Designing a minibinder against a bacterial deaminase-reductase domain protein

The target is a bifunctional deaminase-reductase C-terminal domain-containing protein from Micrococcales bacteria.

Target sequence: MMLRRVVPVAGGELDIEHPDARRTLLDWYTPHSPEHVRLTLVSTLDGRAAGGDGTSESLTSSIDRMVLGVIRQHADVVLVGAETVRREGLRRPRRAALAIVTASGDLRGHRLSAAEGRTSPVIVLTTEAGAERAADAVPDSAIEALATGPDGRIPAAAILAALRSRGLVGIAAEGGPALAAQLLAADLVDELCLTVMPRLGGPDLPVLGDGAAPVTPLTARQLLVDDAGAQYGRWSLRP

Starting binder sequence: MTAEEIIKFLLKIFEKNLSNEEIKKLSEEKKKYSGLKNFSIKKKKGRVIFKKEGTGEAFWIPKKNIEFFKKALEKALKEK

Predicted starting complex, target first:
């Protein structure tokens, strides 16, 4: 199984079965800075965030999982919304911390129980109203209660400030769509790492959230294509 | 250094999963802490909660980290 880097031109190729494959992919995903915000998502060709079973797991592939793994290896923290935690049964990252944003503290259906060999910290960014519910749901988590804005959400800037004040400055935001939209609207994303699977259809769940968004030109820092036709883009949001 | 800064610094230590020896070194390098009086401190459901007075902002320390956090904070507060 080959993974070809088509941007930059003459960008090389990678045999996924080679013993050095992951090291090469890690190098290809070196962020511009140890301090960064990368939005990491998978979608169908028509921009949907979930497959037929309502999760992103039915969209992903072994190559996409390796890409996610190297992105996380460059990060200090994986940042997700509560709906992703509930919908996808997300587990703790191997090394990075996990930060969960939930104004309500509602984490029903989570699968964040300490797995053997996984001790990465879990941080819940919530509100005064949600803190007790979050504490009940994830007893071993650190919890920070934050103020909400007029829309009842924790402001994106406050989310990032809370992480950065903890020394968590390499940030891999993995969605869901509402958190992705919030971060983009606040102009807080440095790079979009989007996997596009060669599939159409699934639930009406836009990968970058609902609603109007300004037309935002992007620069292709890197484009990879695998033998199945999946695309793995690194898109800069910085001039 | 304010109490909020002290709390955030200690949370950084826990979030990075530093060894006890590394944490001891960092704690020994701290010289000044102030402002803890601006927080109410209580225990709830086995956690310690530092609530910033007059706001809805708070830090809930997980049970597993309480004893270390308490000792580190007490040491930091005594070294003015």
């Amino acid at each position: 199984m080959m993974l070809r880097r088509v941007v930059p031109v003459a960008g090389g190729e990678l045999d996924i079965e080679h013993p050095d494959a992951r090291r090469t992919l890690l190098d290809w995903y070196t962020p511009h800075s140890p301090e960064h915000v990368r939005l990491t998502l998978v979608s169908t060709l028509d921009g949907r965030a979930a497959g037929g079973d309502g999760t992103s797991e039915s969209l992903t592939s072994s190559i996409d999982r390796m890409v996610l793994g190297v992105i996380r290896q460059h990060a200090d923290v994986v940042l997700v919304g509560a709906e992703t935690v509930r919908r996808e049964g997300l587990r703790r990252p191997r090394r990075a911390a996990l930060a969960i944003v939930t104004a309500s503290g509602d984490l029903r259906g989570h699968r964040l129980s300490a797995a053997e060999g996984r001790t990465s910290p879990v941080i819940v960014l919530t509100t005064e109203a949600g803190a007790e519910r979050a504490a009940d749901a994830v007893p071993d988590s650190a919890i920070e209660a934050l103020a909400t804005g007029p829309d009842g959400r924790i402001p994106a800037a406050a989310i990032l400030a809370a992480l950065r004040s903890r020394g968590l400055v390499g940030i891999a935001a993995e969605g869901g769509p509402a958190l992705a939209a919030q971060l983009l609207a606040a102009d807080l994303v440095d790079e979009l790492c989007l996997t596009v699977m060669p599939r159409l259809g699934g639930p009406d769940l836009p990968v970058l959230g609902d609603g109007a968004a300004p037309v935002t030109p992007l620069t292709a820092r890197q484009l990879l294509v695998d033998d199945a036709g999946a695309q793995y883009g690194r898109w800069s949001l910085r001039p | 250094m304010t109490a909020e800064e002290i709390i955030k610094f200690l949370l950084k230590i826990f979030e990075k999963n530093l060894s006890n020896e590394e944490i001891k070194k960092l704690s020994e390098e701290k010289k000044k802490y102030s402002g803890l009086k601006n927080f109410s401190i209580k225990k709830k459901k086995g956690r310690v909660i530092f609530k910033k007075e007059g706001t809805g902002e708070a830090f809930w320390i997980p049970k597993k980290n309480i004893e270390f956090f308490k000792k580190a904070l007490e040491k930091a507060l005594k070294e003015k």

All structures and binding effects described here are computed, and none is measured.

The first step applies R47M to the starting design, which serves as the template. Binder Arg47, on strand 2, lies against target Ala135 and hydrogen-bonds to the backbone of Val138, Pro139 and Ser141. Computed binding goes down sharply, and the variant has no reliable placement on the target. Methionine is long and flexible but cannot donate hydrogen bonds, so the likely problem is that the target loop loses its polar partner.

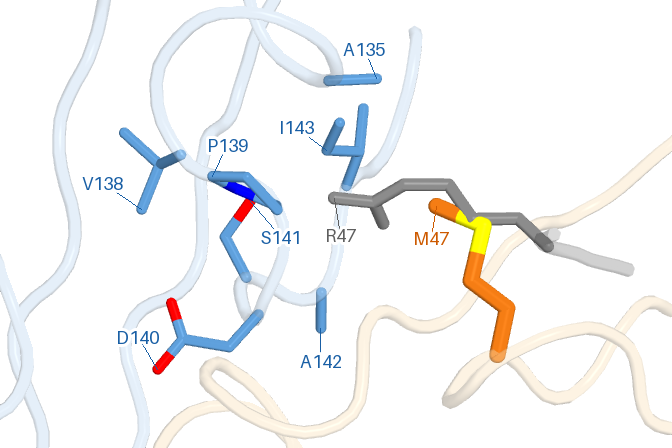
R47M near target Ala135, Val138, Pro139 and Ser141, with the old side chain gray, the new one orange and target residues blue. Dashes in these pictures mark polar contacts in a single prediction; the text counts only contacts that most of the models share.

The second step is R47G+E57H. Besides the arginine that holds the target loop, it replaces binder Glu57, a loop residue that only grazes target Ala145, Leu146 and Ala147. The pair is far inferior by the score, with no dependable binding mode. Removing the whole arginine side chain could suffice to explain this, although the histidine's share is unknown.

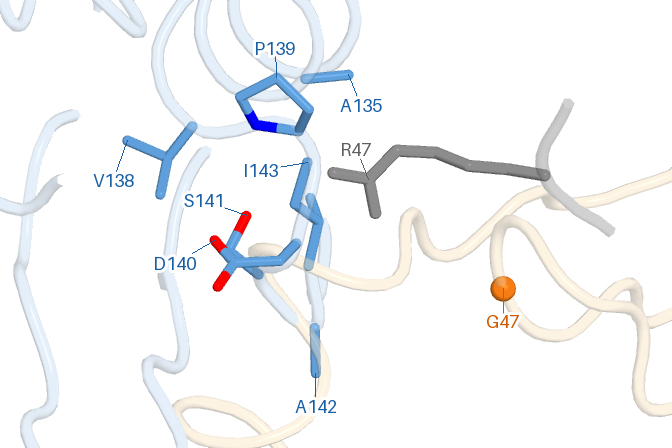
R47G beside target Ala135 and the loop from Val138 to Ser141.

Next comes R47A, again at the binder arginine that reaches the target backbone. Predicted binding is greatly reduced, and the complex is uncertain. Alanine keeps little more than the main chain, which suggests that the outer part of arginine does the work.

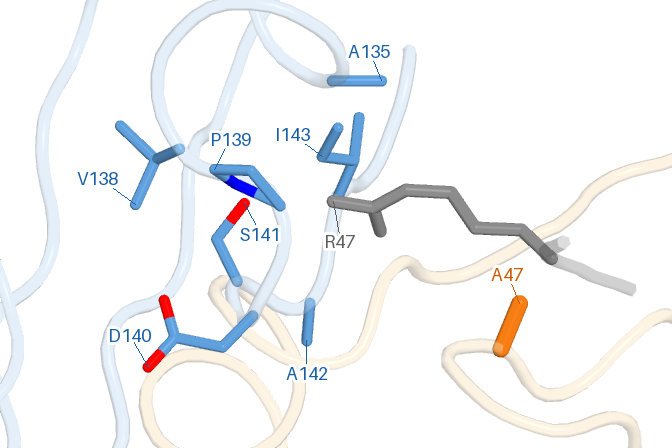
R47A with target Ala135, Val138, Pro139 and Ser141.

Step four is K51I+E57L. Binder Lys51, on strand 2, forms a salt bridge with target Glu128, while Glu57 brushes the stretch from Ala145 to Ala147. This variant underperforms badly in silico and finds no convincing position. Isoleucine cannot pair with a carboxylate, a plausible cost, but two charges disappear together and their effects cannot be separated.

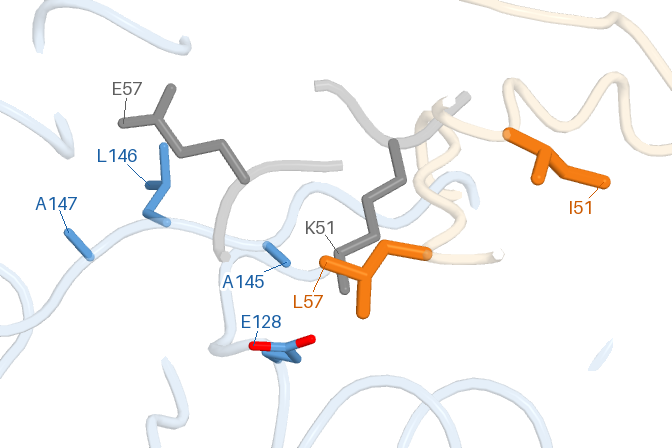
K51I+E57L with target Glu128, Ala145, Leu146 and Ala147.

In R47K+K64E, the loop-binding arginine becomes lysine, and binder Lys64, a loop residue close to the like-charged target Arg92, becomes acidic. The result is expected to be a much weaker binder, and its placement is unresolved. Any relief of repulsion fails to show. Lysine keeps the charge at position 47 but probably cannot span several backbone carbonyls as arginine's flat guanidinium group can. The new glutamate may also contribute.

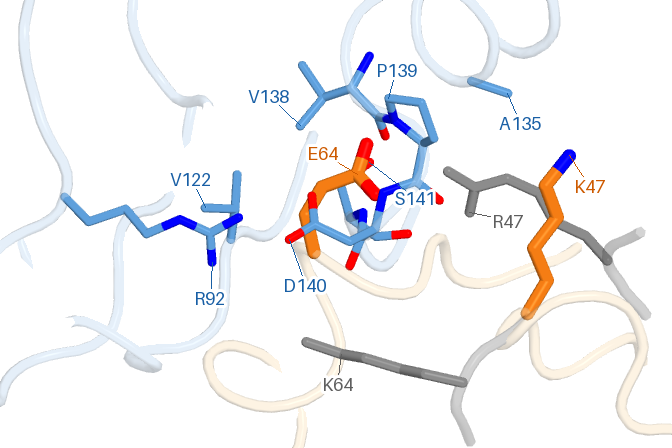
R47K+K64E with target Arg92, Ala135 and the loop from Val138 to Ser141.

Step six tries K51R+A58N. Binder Lys51 pairs with target Glu128, and binder Ala58, on strand 3, makes a main-chain hydrogen bond with target Ala145. Computed binding drops steeply, leaving no trustworthy arrangement. Arginine could in principle keep the salt bridge, so either its shape fits poorly or asparagine, which is less at home in strands, disturbs the backbone pairing.

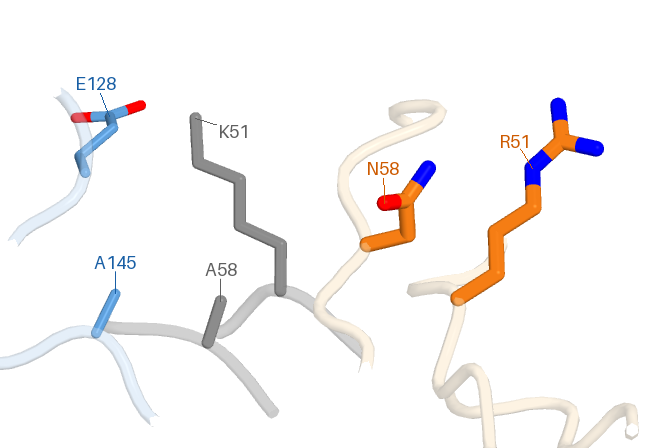
K51R+A58N with target Glu128 and Ala145.

R47I+K51N changes both the binder arginine on the target loop and the lysine paired with target Glu128. By the score it is far inferior, and no reliable complex emerges. Isoleucine offers no side-chain hydrogen bonds and asparagine no charge, so two polar anchors are probably lost at once.

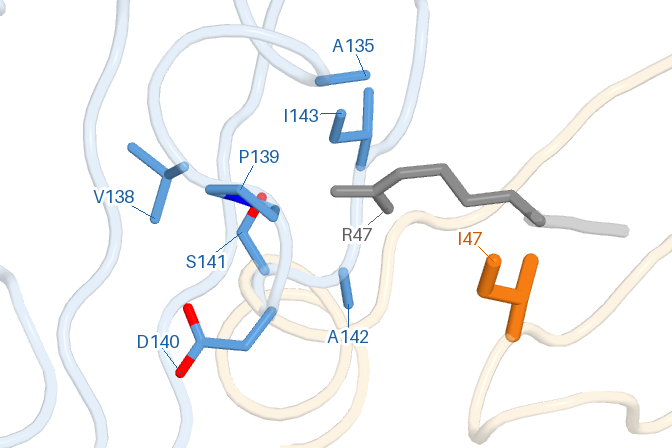
R47I with target Ala135, Val138, Pro139 and Ser141.

R47E reverses the charge of the binder residue facing the backbone of target Val138, Pro139 and Ser141. Predicted binding is heavily reduced, again without a settled position. Backbone carbonyls need donors, and a carboxylate is itself an acceptor. Nearby target Asp136 and Asp140 may repel it too.

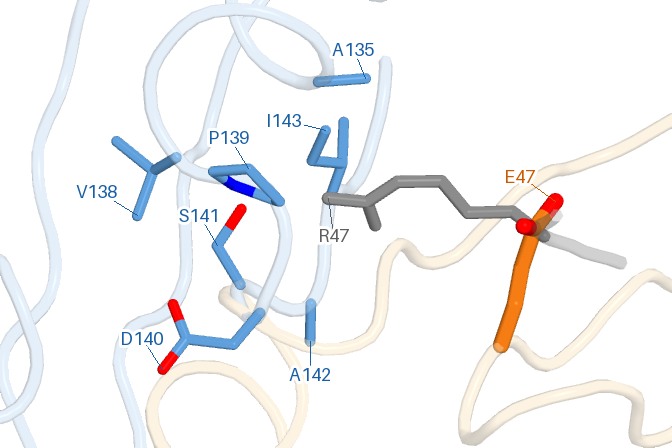
R47E with target Ala135 and the loop from Val138 to Ser141.

Step nine, E15R, alters a residue in binder helix 1 that has no lasting contact with the target. It underperforms by a wide margin in silico, and its binding mode is uncertain. The contacts do not explain this. The starting complex may simply be easy to upset, a reason for caution in reading the earlier losses.

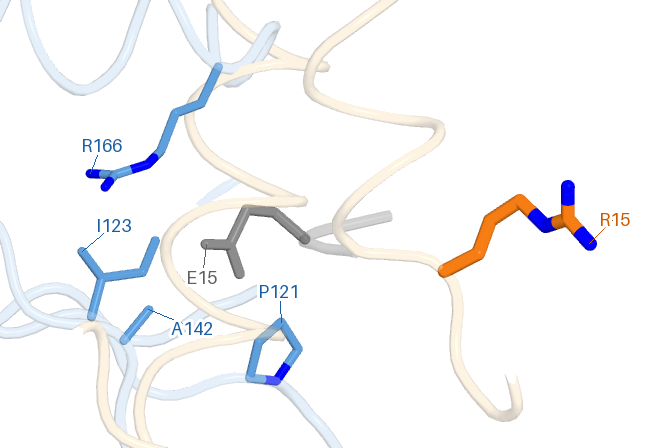
E15R with target Pro121, Ile123, Ala142 and Arg166.

Step ten is L73I+A76K, both in binder helix 3, where neither Leu73 nor Ala76 touches the target consistently. Computed binding goes up greatly, and this variant becomes the template. The new side chains make no regular target contact either, but the binder shifts. Its Phe68 now packs against target Ile123 and Leu168, and its Phe69 against Ala142. The edits probably act indirectly, by changing how helix 3 sits, and neither can be credited alone.

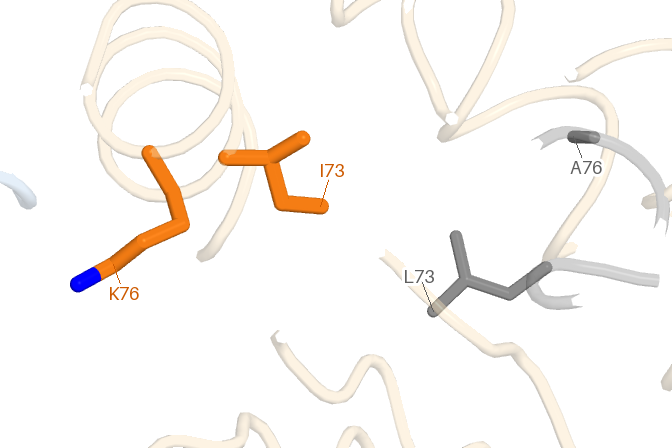
L73I+A76K, with no target residue close enough to be drawn.

On this template, K51L replaces only the binder lysine that bridges to target Glu128. It is expected to be a far weaker binder. Leu51 makes no persistent contact, the binder moves, and packing is lost between binder Lys45 and target Glu132 and Asp136, and between binder Arg47 and target Ile143. The salt bridge seems to help position the neighbouring contacts.

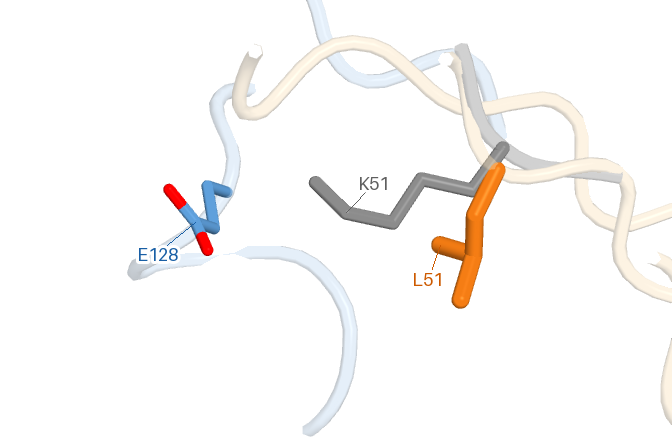
K51L with target Glu128.

Step twelve is R47N. In the current template, binder Arg47 hydrogen-bonds to the backbone of target Ala135, Val138, Pro139 and Ser141 and to the Ser141 side chain, and rests against Ala135, Pro139 and Ile143. Predicted binding is much reduced, and the placement becomes unreliable. Asparagine can donate hydrogen bonds but is short and neutral. Taken together, the replacements suggest that this site needs arginine's combination of reach, charge and multiple donors.

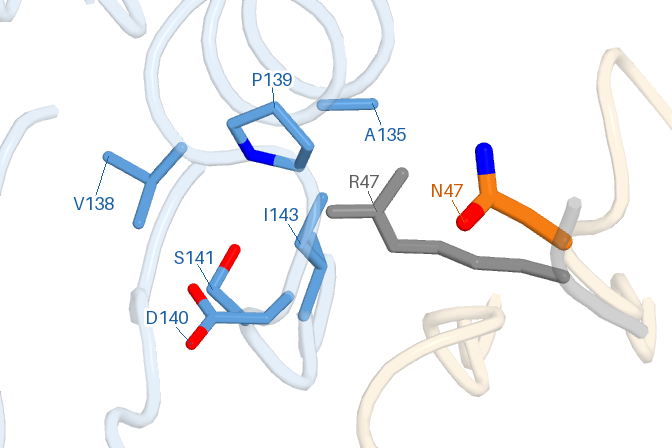
R47N with target Ala135, Val138, Pro139, Ser141 and Ile143.

A58G+A72R edits two binder alanines. Ala58 pairs through its backbone with target Ala145, while Ala72, in helix 3, makes a main-chain hydrogen bond with target Ser165 and sits against Ser165 and Arg166. The variant is markedly inferior by the score. Gly58 keeps the backbone bond, and Arg72 forms a salt bridge with target Asp76 and lies against Gly167 and Leu168. The binder shifts, bringing its Trp60 onto target Ala145, but its Lys45 loses packing with Glu132 and Asp136, and its Arg47 with Ile143. The bulky arginine may displace the helix, or glycine may loosen the strand. Either way, new contacts do not guarantee a better prediction.

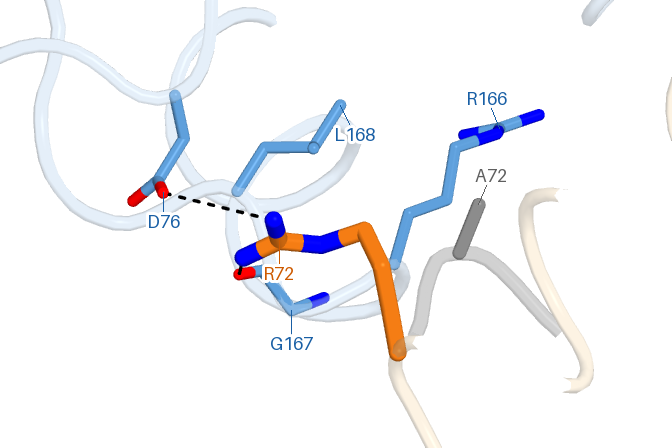
A72R with target Asp76, Arg166, Gly167 and Leu168.

In T55Y+F68E, binder Thr55 is a loop residue at the fringe of target Glu128, and binder Phe68 nestles among target Pro121, Ile123, Arg166 and Leu168. Computed binding falls a long way, and no dependable complex remains. Putting a carboxylate on this mostly hydrophobic patch is the likelier cause, even with Arg166 nearby, though the larger tyrosine may also interfere.

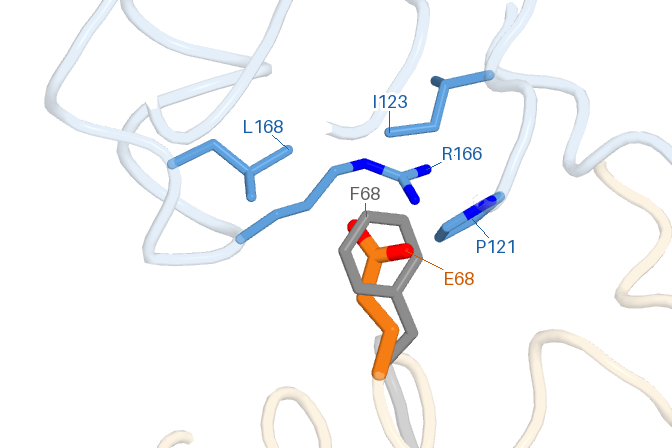
F68E with target Pro121, Ile123, Arg166 and Leu168.

F69V shrinks a residue of binder helix 3 that packs against target Ala142 and Arg166. It outperforms the template in silico and takes its place. Val69 only skims those two residues, while the adjacent Phe68 now also reaches target Ala97 and Ala142. The smaller side chain may leave Phe68 more room to settle.

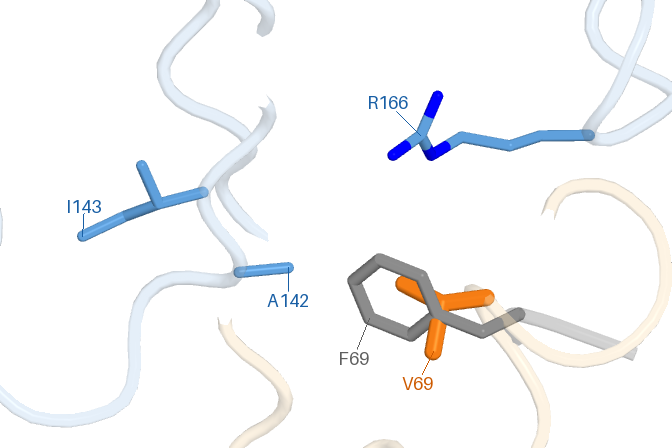
F69V with target Ala142, Ile143 and Arg166.

The best design overall is L73I+A76K+F69V. It is far superior to the start by the score, and its interface is predicted with confidence.

Final binder sequence: MTAEEIIKFLLKIFEKNLSNEEIKKLSEEKKKYSGLKNFSIKKKKGRVIFKKEGTGEAFWIPKKNIEFVKKAIEKKLKEK

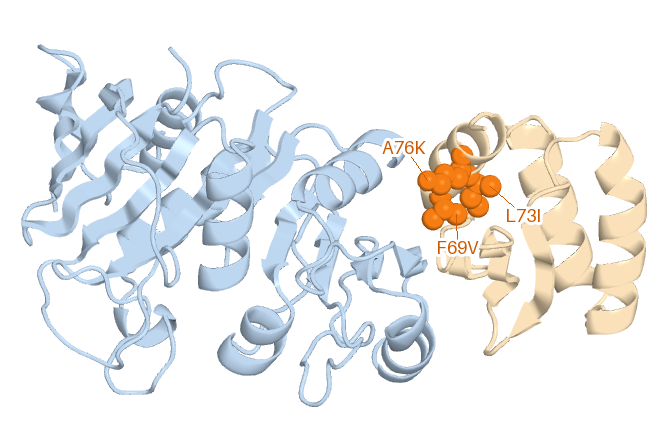
The whole final complex, with the target pale blue, the binder pale orange and the side chains that differ from the start as orange spheres.

For this target, the predictions favor arginine at binder position 47, donating hydrogen bonds to the backbone around target Ala135, Val138 and Ser141, and lysine at 51 opposite target Glu128. Binder Lys44 and Lys45 add salt bridges to the same acidic face, at Glu132 and Asp136. Binder Ala58 and Trp60 pair by their backbones with target Ala145 and Ile143. Trp60 also covers target Ala131, Glu132 and Ala135, while binder Phe59 rests on Glu144 and Pro62 on Asp140 to Ala142. Of these supporting positions only 58 is varied, and never alone.

In binder helix 3, the predictions favor phenylalanine at 68 on the patch around target Ile123 and Leu168, the smaller valine at 69, and the Ile73 and Lys76 pair away from the contact surface. They argue against replacing Arg47, removing the charge at 51 or turning Glu15 into arginine. On the weaker evidence of paired edits, they also disfavor an acid at 68, bulk at 72, and glycine or asparagine at 58.